# Minibinder design against a Bursaphelenchus expansin-like protein

Target, an expansin-like protein from Bursaphelenchus (possibly a single domain of it): MKVFVLCVLATVVVSDNFTPKLNNPITGGEFTYYDASGSGACGLPLTGCNAAVSASLFTPTSTWGPNAQGVYVLQDPVCEDKCVKIQYNGKTASFPITDKCPGCDANHVDLATKAFTVLEPNTAVGVAKDATITYVDCSSTTVSTC

Starting design, a 68-residue minibinder: QYKLSEEQLKLIEEEIKKAPEKNNDEKSYNEVFEKLKGKFTSEPELMAFERVFSNKVERRLGKPFTPQ

Backbone model:
Amino acid sequence: MKVFVLCVLATVVVSDNFTPKLNNPITGGEFTYYDASGSGACGLPLTGCNAAVSASLFTPTSTWGPNAQGVYVLQDPVCEDKCVKIQYNGKTASFPITDKCPGCDANHVDLATKAFTVLEPNTAVGVAKDATITYVDCSSTTVSTC
Amino acid sequence: QYKLSEEQLKLIEEEIKKAPEKNNDEKSYNEVFEKLKGKFTSEPELMAFERVFSNKVERRLGKPFTPQ
Repeated sequence: MKVFVLCVLATVVVSDNFTPKLNNPITGGEFTYYDASGSGACGLPLTGCNAAVSASLFTPTSTWGPNAQGVYVLQDPVCEDKCVKIQYNGKTASFPITDKCPGCDANHVDLATKAFTVLEPNTAVGVAKDATITYVDCSSTTVSTC
Repeated sequence: QYKLSEEQLKLIEEEIKKAPEKNNDEKSYNEVFEKLKGKFTSEPELMAFERVFSNKVERRLGKPFTPQ
């Protein structure tokens, strides 16, 4: 006698733009650098070891509100303890996502200059190519301290 | 190229940080721009202010920002 077990999993409808990208490596990606200072698109401080990611990963309906310290931050999944993990030329490093890159698509990350040099010491290259880019929870990776 | 002082850069940052308490939109940033514009009186100083301000706001909006 064969017993068939039908397992019906409840699906959660994800309405944000970031979560569908989570843990899905993008090959043939690239990264650049910029002068990261002050606070960014998430409302969080830019540490000089941070990442700016495509505007397409931000959810247009997300709202701003105060965090526990009273600082106004963007309440968007991409801003909530998320990192970008980059594999490049035999190196791997992960950086916190705290900013938005208007000119980037999802296969392009704009790193604070110190973060760029963790992976590519020669800033004269301008654009580092042939990277694997994975968006992850920061808790699932070792976050670079630059 | 003209460089703004650290005090001027801090002023710009503090006022931009407050805009989302109203809304994170072009109107709110234009209001901040107009509030601050008169504090930058020489032409090179004003041009540097416009550049720094627009660059910071573009990242928050995810699109180009043209001051009103």

The site combined a glycine-rich target loop around S39 with the aromatic residues Y34, W64 and Y72 and the polar residues D99, K100 and D110. In the starting design, helix 1 of the binder placed E13 against the loop, P20 against W64 and E21 against Y72, and the binder's loop residue N24 also lay on W64. From helix 3, R59 reached Y34 and D110, while R60 reached S39 and K100.

All structures and binding effects described here were computed, and only experiments could confirm them. Each design made a single substitution in the binder and was compared with the best design so far.

## Design 1: E13Y

The model said that E13Y weakened the interface with the target. E13 had rested against target G38 and S39 and hydrogen-bonded to both the backbone and side chain of S39. The tyrosine variant could not be placed reliably. A bulky ring was probably a poor replacement for a carboxylate accepting hydrogen bonds from this loop, and the starting design was kept.

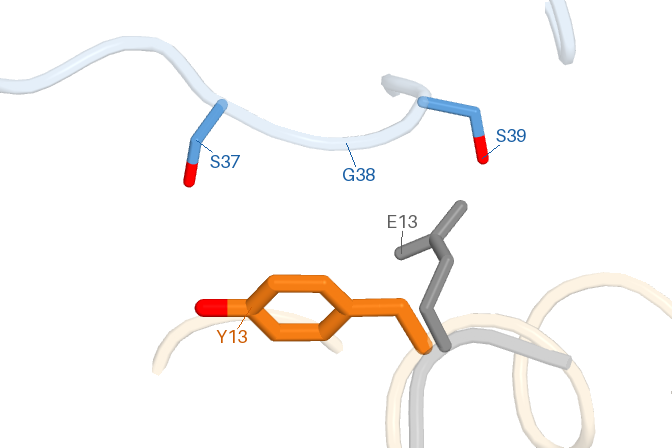
E13Y overlaid on the earlier pose near target S37, G38 and S39, with the old side chain in gray, the new one in orange and target residues in blue. Throughout, dashed lines are the polar contacts of just the one model drawn; some don't hold up in repeat predictions, and the text doesn't count them.

## Design 2: E58K

Predicted engagement of the target intensified greatly with E58K. Glutamate and lysine alike only grazed target P102 from helix 3, so the local contact explained little. The binder shifted as a whole, however, and its K56 and R59 gained hydrogen bonds to the backbone of target S37 and K100, respectively. Reversing the charge may have helped helix 3 settle near the acidic D99 and D110. E58K was carried forward.

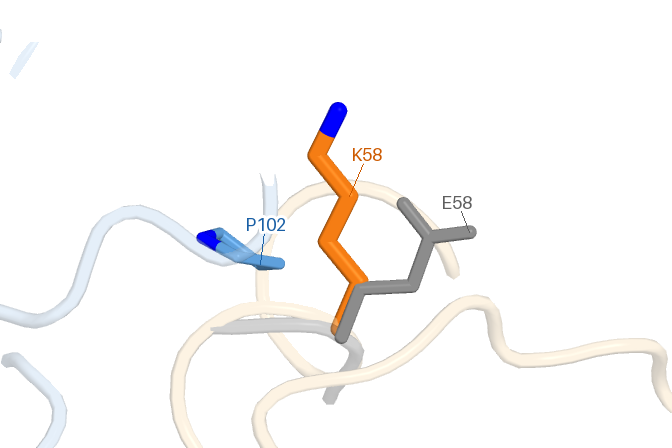
E58K beside target P102.

## Design 3: G62E

The computed result for G62E was severely impaired binding. G62, in the binder loop after helix 3, had made only glancing contact with target K100 and P102, and the variant had no dependable binding position. Glycine can adopt backbone angles that other residues resist and needs very little room, either of which may have mattered here. The substitution was dropped.

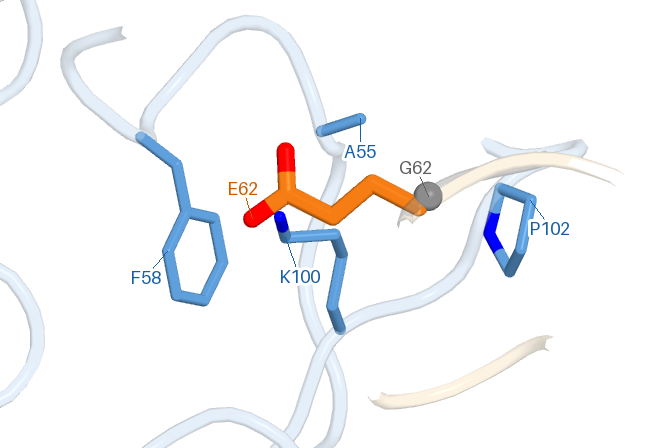
G62E overlaid on the earlier pose, with target A55, F58, K100 and P102.

## Design 4: P20E

P20E was flagged for a possible large loss of affinity. The binder's P20 had lain against the ring of target W64, and with glutamate the model found no convincing arrangement of the complex. A negative charge was probably costly to shield from water beside this aromatic surface. Proline stayed.

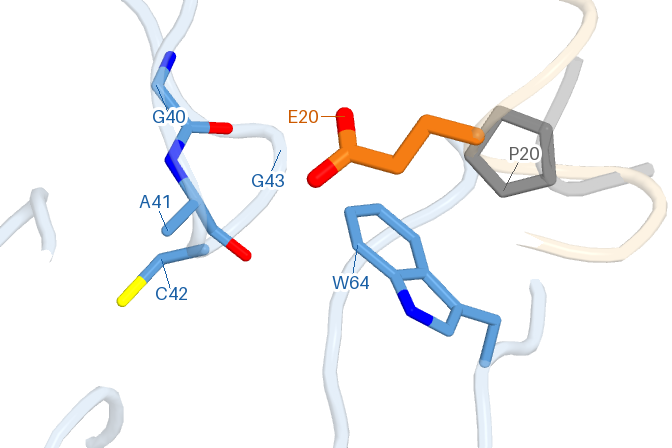
P20E superimposed on the earlier pose, with target G40, A41, C42, G43 and W64.

## Design 5: R59A

The R59A variant was expected to bind far less avidly than the best design so far. The binder's R59 had packed against target Y34 and D99, hydrogen-bonded to the K100 backbone and formed a salt bridge with D110. Alanine has neither the reach nor the charge for that role, which likely explained why the variant could not be positioned reliably. Arginine was retained.

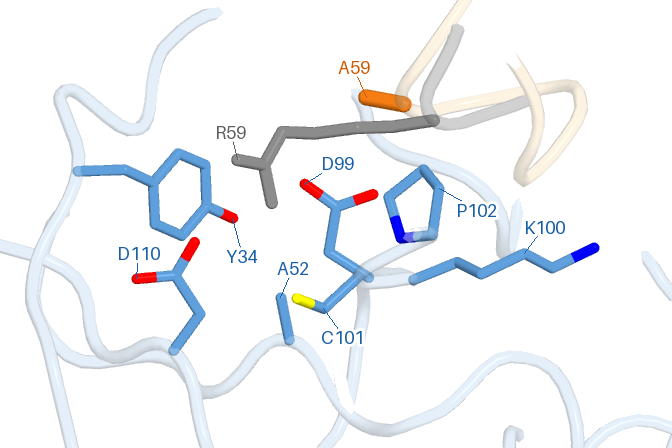
R59A overlaid on the earlier pose, among target Y34, A52, D99, K100, C101, P102 and D110.

## Design 6: N24D

N24D sharply weakened predicted binding. N24 had leaned on target W64 from a binder loop, and the aspartate variant gave no trustworthy complex. The two side chains are nearly the same size, so the likelier cause was the added charge or the loss of the amide's hydrogen-bond donor. As with P20E, an acid introduced near W64 was not kept.

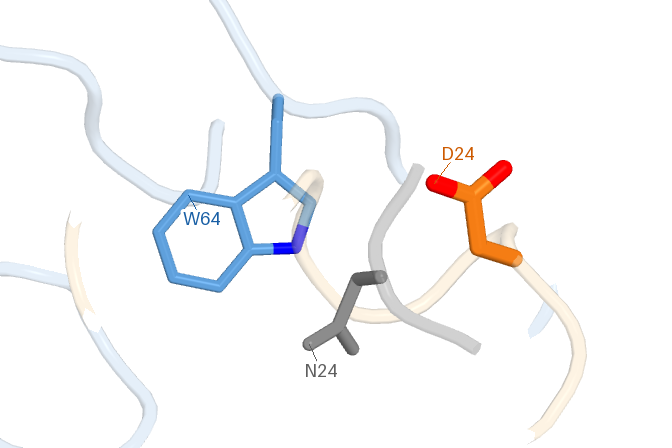
N24D superimposed on the earlier pose beside target W64.

## Design 7: R59L

According to the model, R59L greatly weakened the interface. Leucine offered more nonpolar surface for target Y34 than alanine had, but its side chain could neither pair with D110 nor hydrogen-bond to the K100 backbone. The binder's placement again became uncertain, suggesting that nonpolar packing alone could not replace arginine. The substitution was discarded.

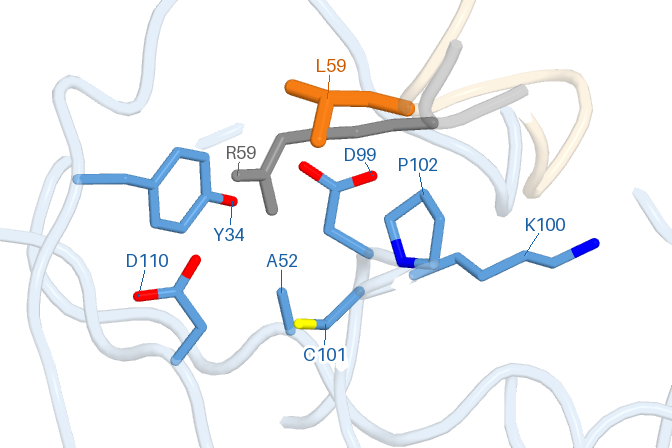
R59L overlaid on the earlier pose, among target Y34, A52, D99, K100, C101, P102 and D110.

## Design 8: K63I

Modelled engagement of the target waned with K63I. This binder loop position sat at the edge of the interface, where lysine and isoleucine each just brushed target P102. The contacts did not account for the decline, although losing a positive charge or stiffening the loop with a branched side chain could have contributed. Lysine was kept.

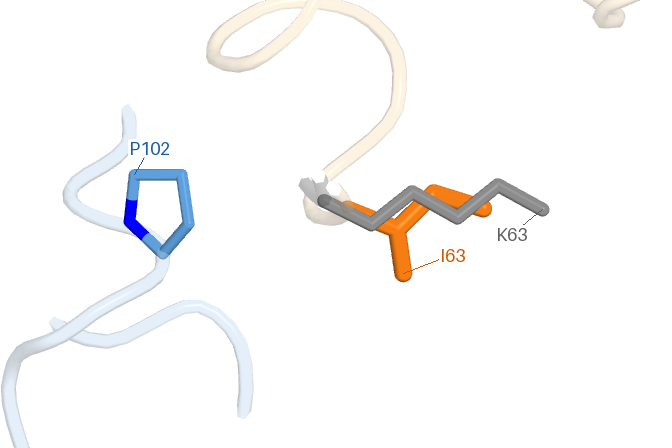
K63I beside target P102.

## Design 9: P20Q

For P20Q, the prediction was improved binding. Glutamine preserved the packing against target W64 and added a hydrogen bond to the backbone of A41. Elsewhere on the binder, K17 gained hydrogen bonds to the backbone of target G43 and Y72, and E21 came to rest on W64. In exchange, E13 stopped packing against S39 and N24 left W64.

A neutral amide seemed to suit a position between an aromatic ring and exposed backbone, where the similarly sized but charged glutamate had done badly. Removing proline may also have let the end of helix 1 adjust. P20Q joined E58K in the best design so far.

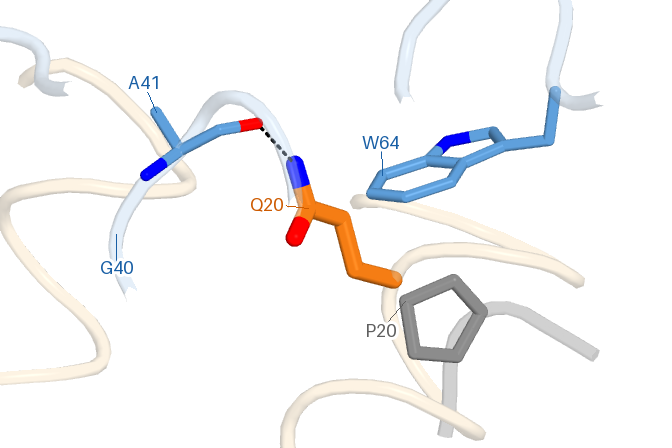
P20Q with target G40, A41 and W64.

## Design 10: R60L

R60L raised a flag for a possible steep drop in affinity. The binder's R60 had hydrogen-bonded to the backbone and side chain of target S39, packed against G40, and bonded through its own backbone to K100. Leucine only packed against G40 and A41. Binder E13 also lost its hydrogen bonds to S39, and R59 lost its packing on D99.

New hydrogen bonds from binder Q20 and K56 to the backbone of target G40 and S39, respectively, did not make up the difference. Arginine appeared to support a wider polar network around S39, and it was retained.

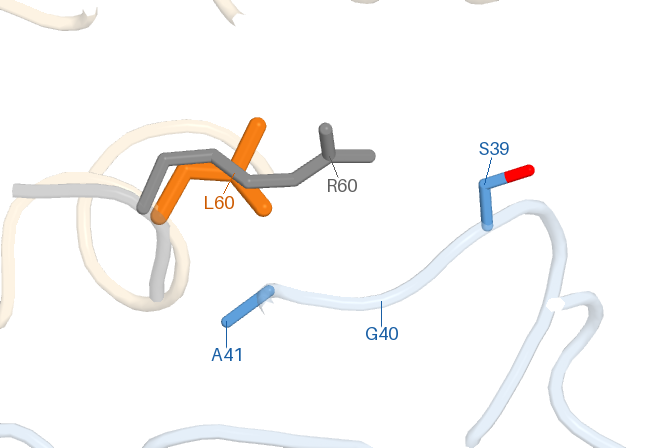
R60L against target S39, G40 and A41.

## Design 11: E21M

The E21M variant was predicted to bind much more avidly than the best design so far. Its partners did not change, since both glutamate and methionine packed from helix 1 against target W64 and Y72. The gain therefore probably came from the chemistry of the contact. Methionine is flexible, nonpolar and well suited to aromatic rings, whereas a carboxylate gives up favorable hydration to sit there. E21M was carried forward with E58K and P20Q.

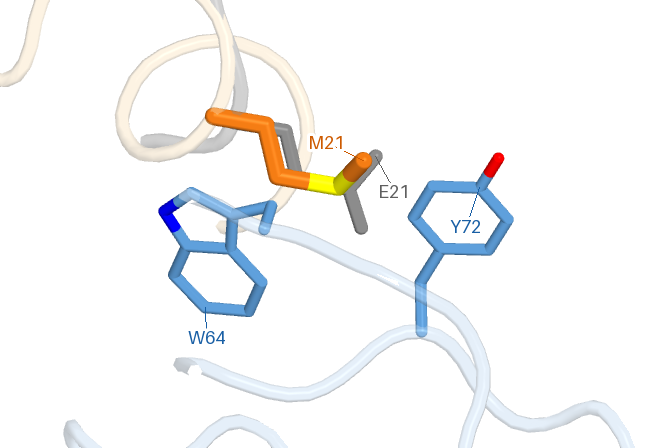
E21M against target W64 and Y72.

## Design 12: Q20W

Q20W markedly weakened computed binding. Binder Q20 had combined packing on target W64 with a hydrogen bond to the A41 backbone, and the tryptophan variant had no well-defined position on the target. A space that had accommodated proline and glutamine was probably too tight for a large, rigid ring system. Glutamine stayed.

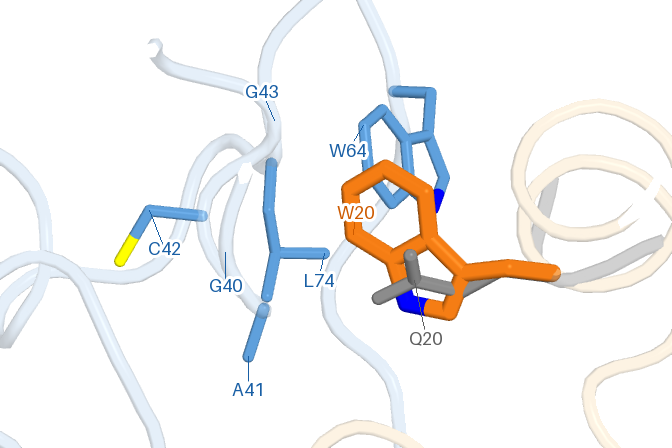
Q20W overlaid on the earlier pose, with target G40, A41, C42, G43, W64 and L74.

## Design 13: R59F

The model indicated that R59F left the interface much weaker. Phenylalanine could in principle stack on target Y34, but it offered nothing to replace arginine's bonds to D110 and the K100 backbone. No reliable complex emerged, consistent with a need for polar interactions at this position. It was not adopted.

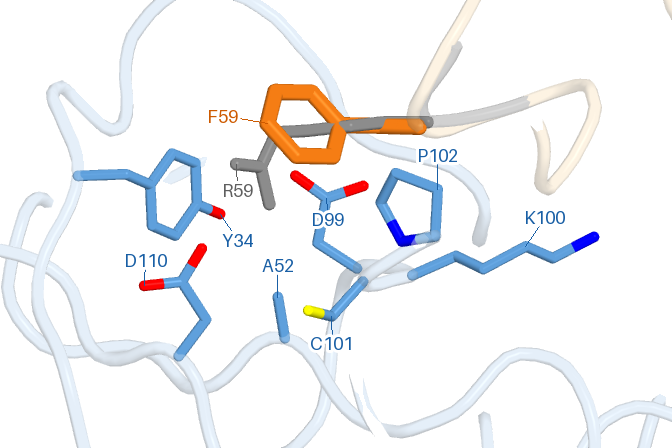
R59F superimposed on the earlier pose, among target Y34, A52, D99, K100, C101, P102 and D110.

## Design 14: R59V

Predicted engagement fell away sharply with R59V, and the binder's position was left unresolved. Valine is short and uncharged, so it was unlikely to span arginine's contacts with target Y34, D99, K100 and D110. Its branching close to the backbone is also unfavorable in a helix. The substitution was set aside.

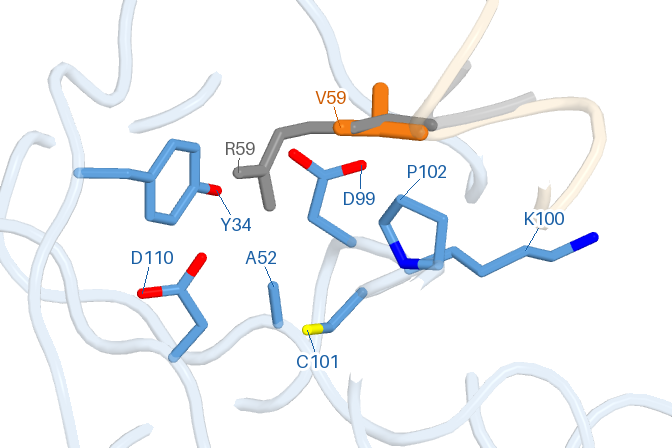
R59V overlaid on the earlier pose, among target Y34, A52, D99, K100, C101, P102 and D110.

## Design 15: R59Y

The modelled outcome for R59Y was heavily impaired binding. Tyrosine added a hydrogen-bonding hydroxyl to the ring already tried in R59F, yet this variant also lacked a credible binding arrangement. A neutral hydroxyl on a rigid ring apparently could not stand in for arginine at target D110 and K100, so R59 remained.

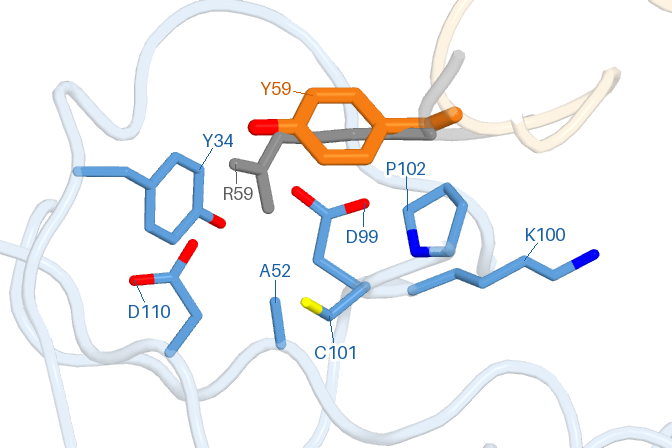
R59Y with target Y34, A52, D99, K100, C101, P102 and D110.

## Design 16: R59K

R59K was flagged for a possible major loss of affinity. Lysine preserved the positive charge, but even this variant could not be placed with confidence. Arginine's guanidinium group is flat, reaches farther and donates hydrogen bonds in several directions, which may have let it engage target D110 and the K100 backbone while lying against Y34. Charge alone appeared insufficient, and arginine was kept.

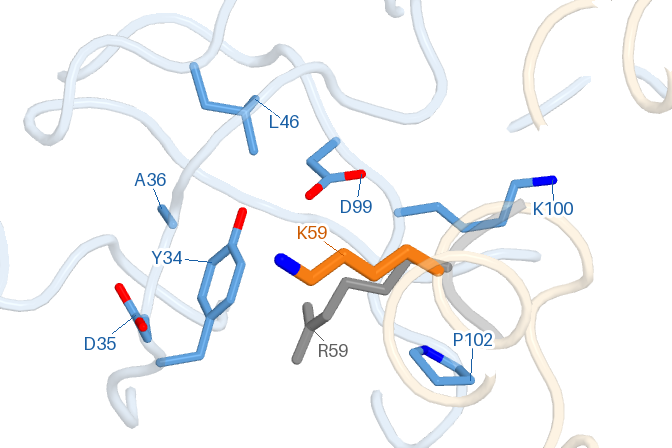
R59K overlaid on the earlier pose, with target Y34, D35, A36, L46, D99, K100 and P102.

## Design 17: M21W

The M21W variant was expected to bind far more weakly than the best design so far. Binder M21 had fitted against target W64 and Y72, whereas tryptophan left the complex poorly defined. Glutamate and methionine, both unbranched and flexible, had each been accommodated, so size and rigidity were the likely obstacles. Methionine was retained.

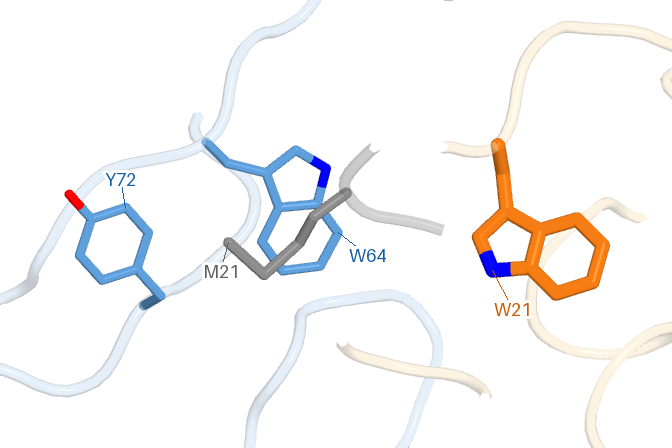
M21W superimposed on the earlier pose, with target W64 and Y72.

## Design 18: K17I

K17I greatly weakened predicted binding. From helix 1, K17 had hydrogen-bonded to the backbone of target G43 and Y72, while isoleucine made only slight contact with S39. The shorter, nonpolar side chain had no donor for backbone carbonyls, which probably cost the helix an anchor. Lysine stayed.

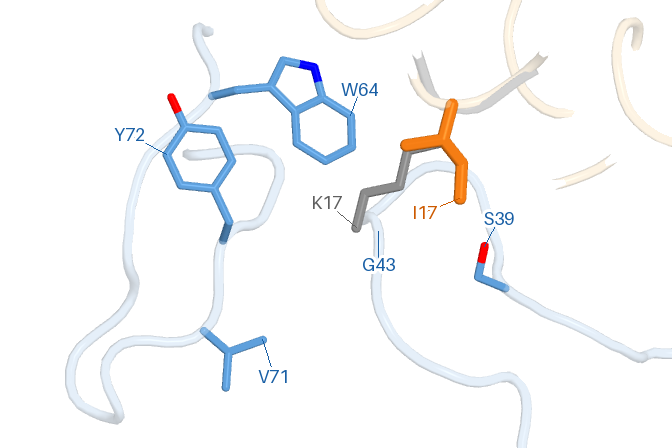
K17I with target S39, G43, W64, V71 and Y72.

## The resulting design

The best design overall was design 11, which carried P20Q, E21M and E58K. It was predicted to bind far better than the starting design, with a confidently modelled interface.

Final sequence: QYKLSEEQLKLIEEEIKKAQMKNNDEKSYNEVFEKLKGKFTSEPELMAFERVFSNKVKRRLGKPFTPQ

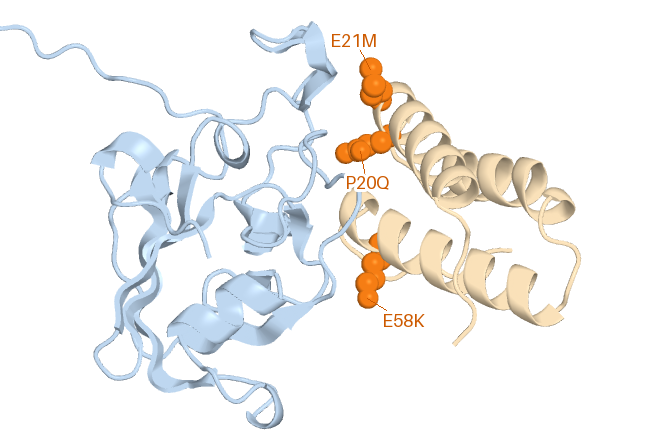
The whole final complex, with the target in pale blue, the binder in pale orange and the side chains that differ from the start as orange spheres.

## What the target wanted from a binder

On helix 3, the predictions favored arginine at binder positions 59 and 60. R59 tied together target Y34, D99, K100 and D110, and none of the small, aliphatic, aromatic or lysine replacements could take over. R60 held the loop at S39 and G40, where leucine was a poor substitute. Lysine was favored over glutamate at position 58, which lay against P102 in the final model. K56 bonded to the S37 backbone but was never varied.

On helix 1, they favored polar side chains able to reach the target's backbone: E13 for S39, K17 for G43 and Y72, and a neutral Q20 for A41. The aromatic patch of W64 and Y72 was best served by a flexible, nonpolar methionine at position 21.

The predictions argued against acidic residues near W64 (binder positions 20, 21 and 24), bulky rings at positions 13, 20 and 21, and nonpolar replacements for the hydrogen-bonding side chains at 17, 59 and 60. They also favored keeping the binder's G62 and K63, even though both made little direct contact with the target.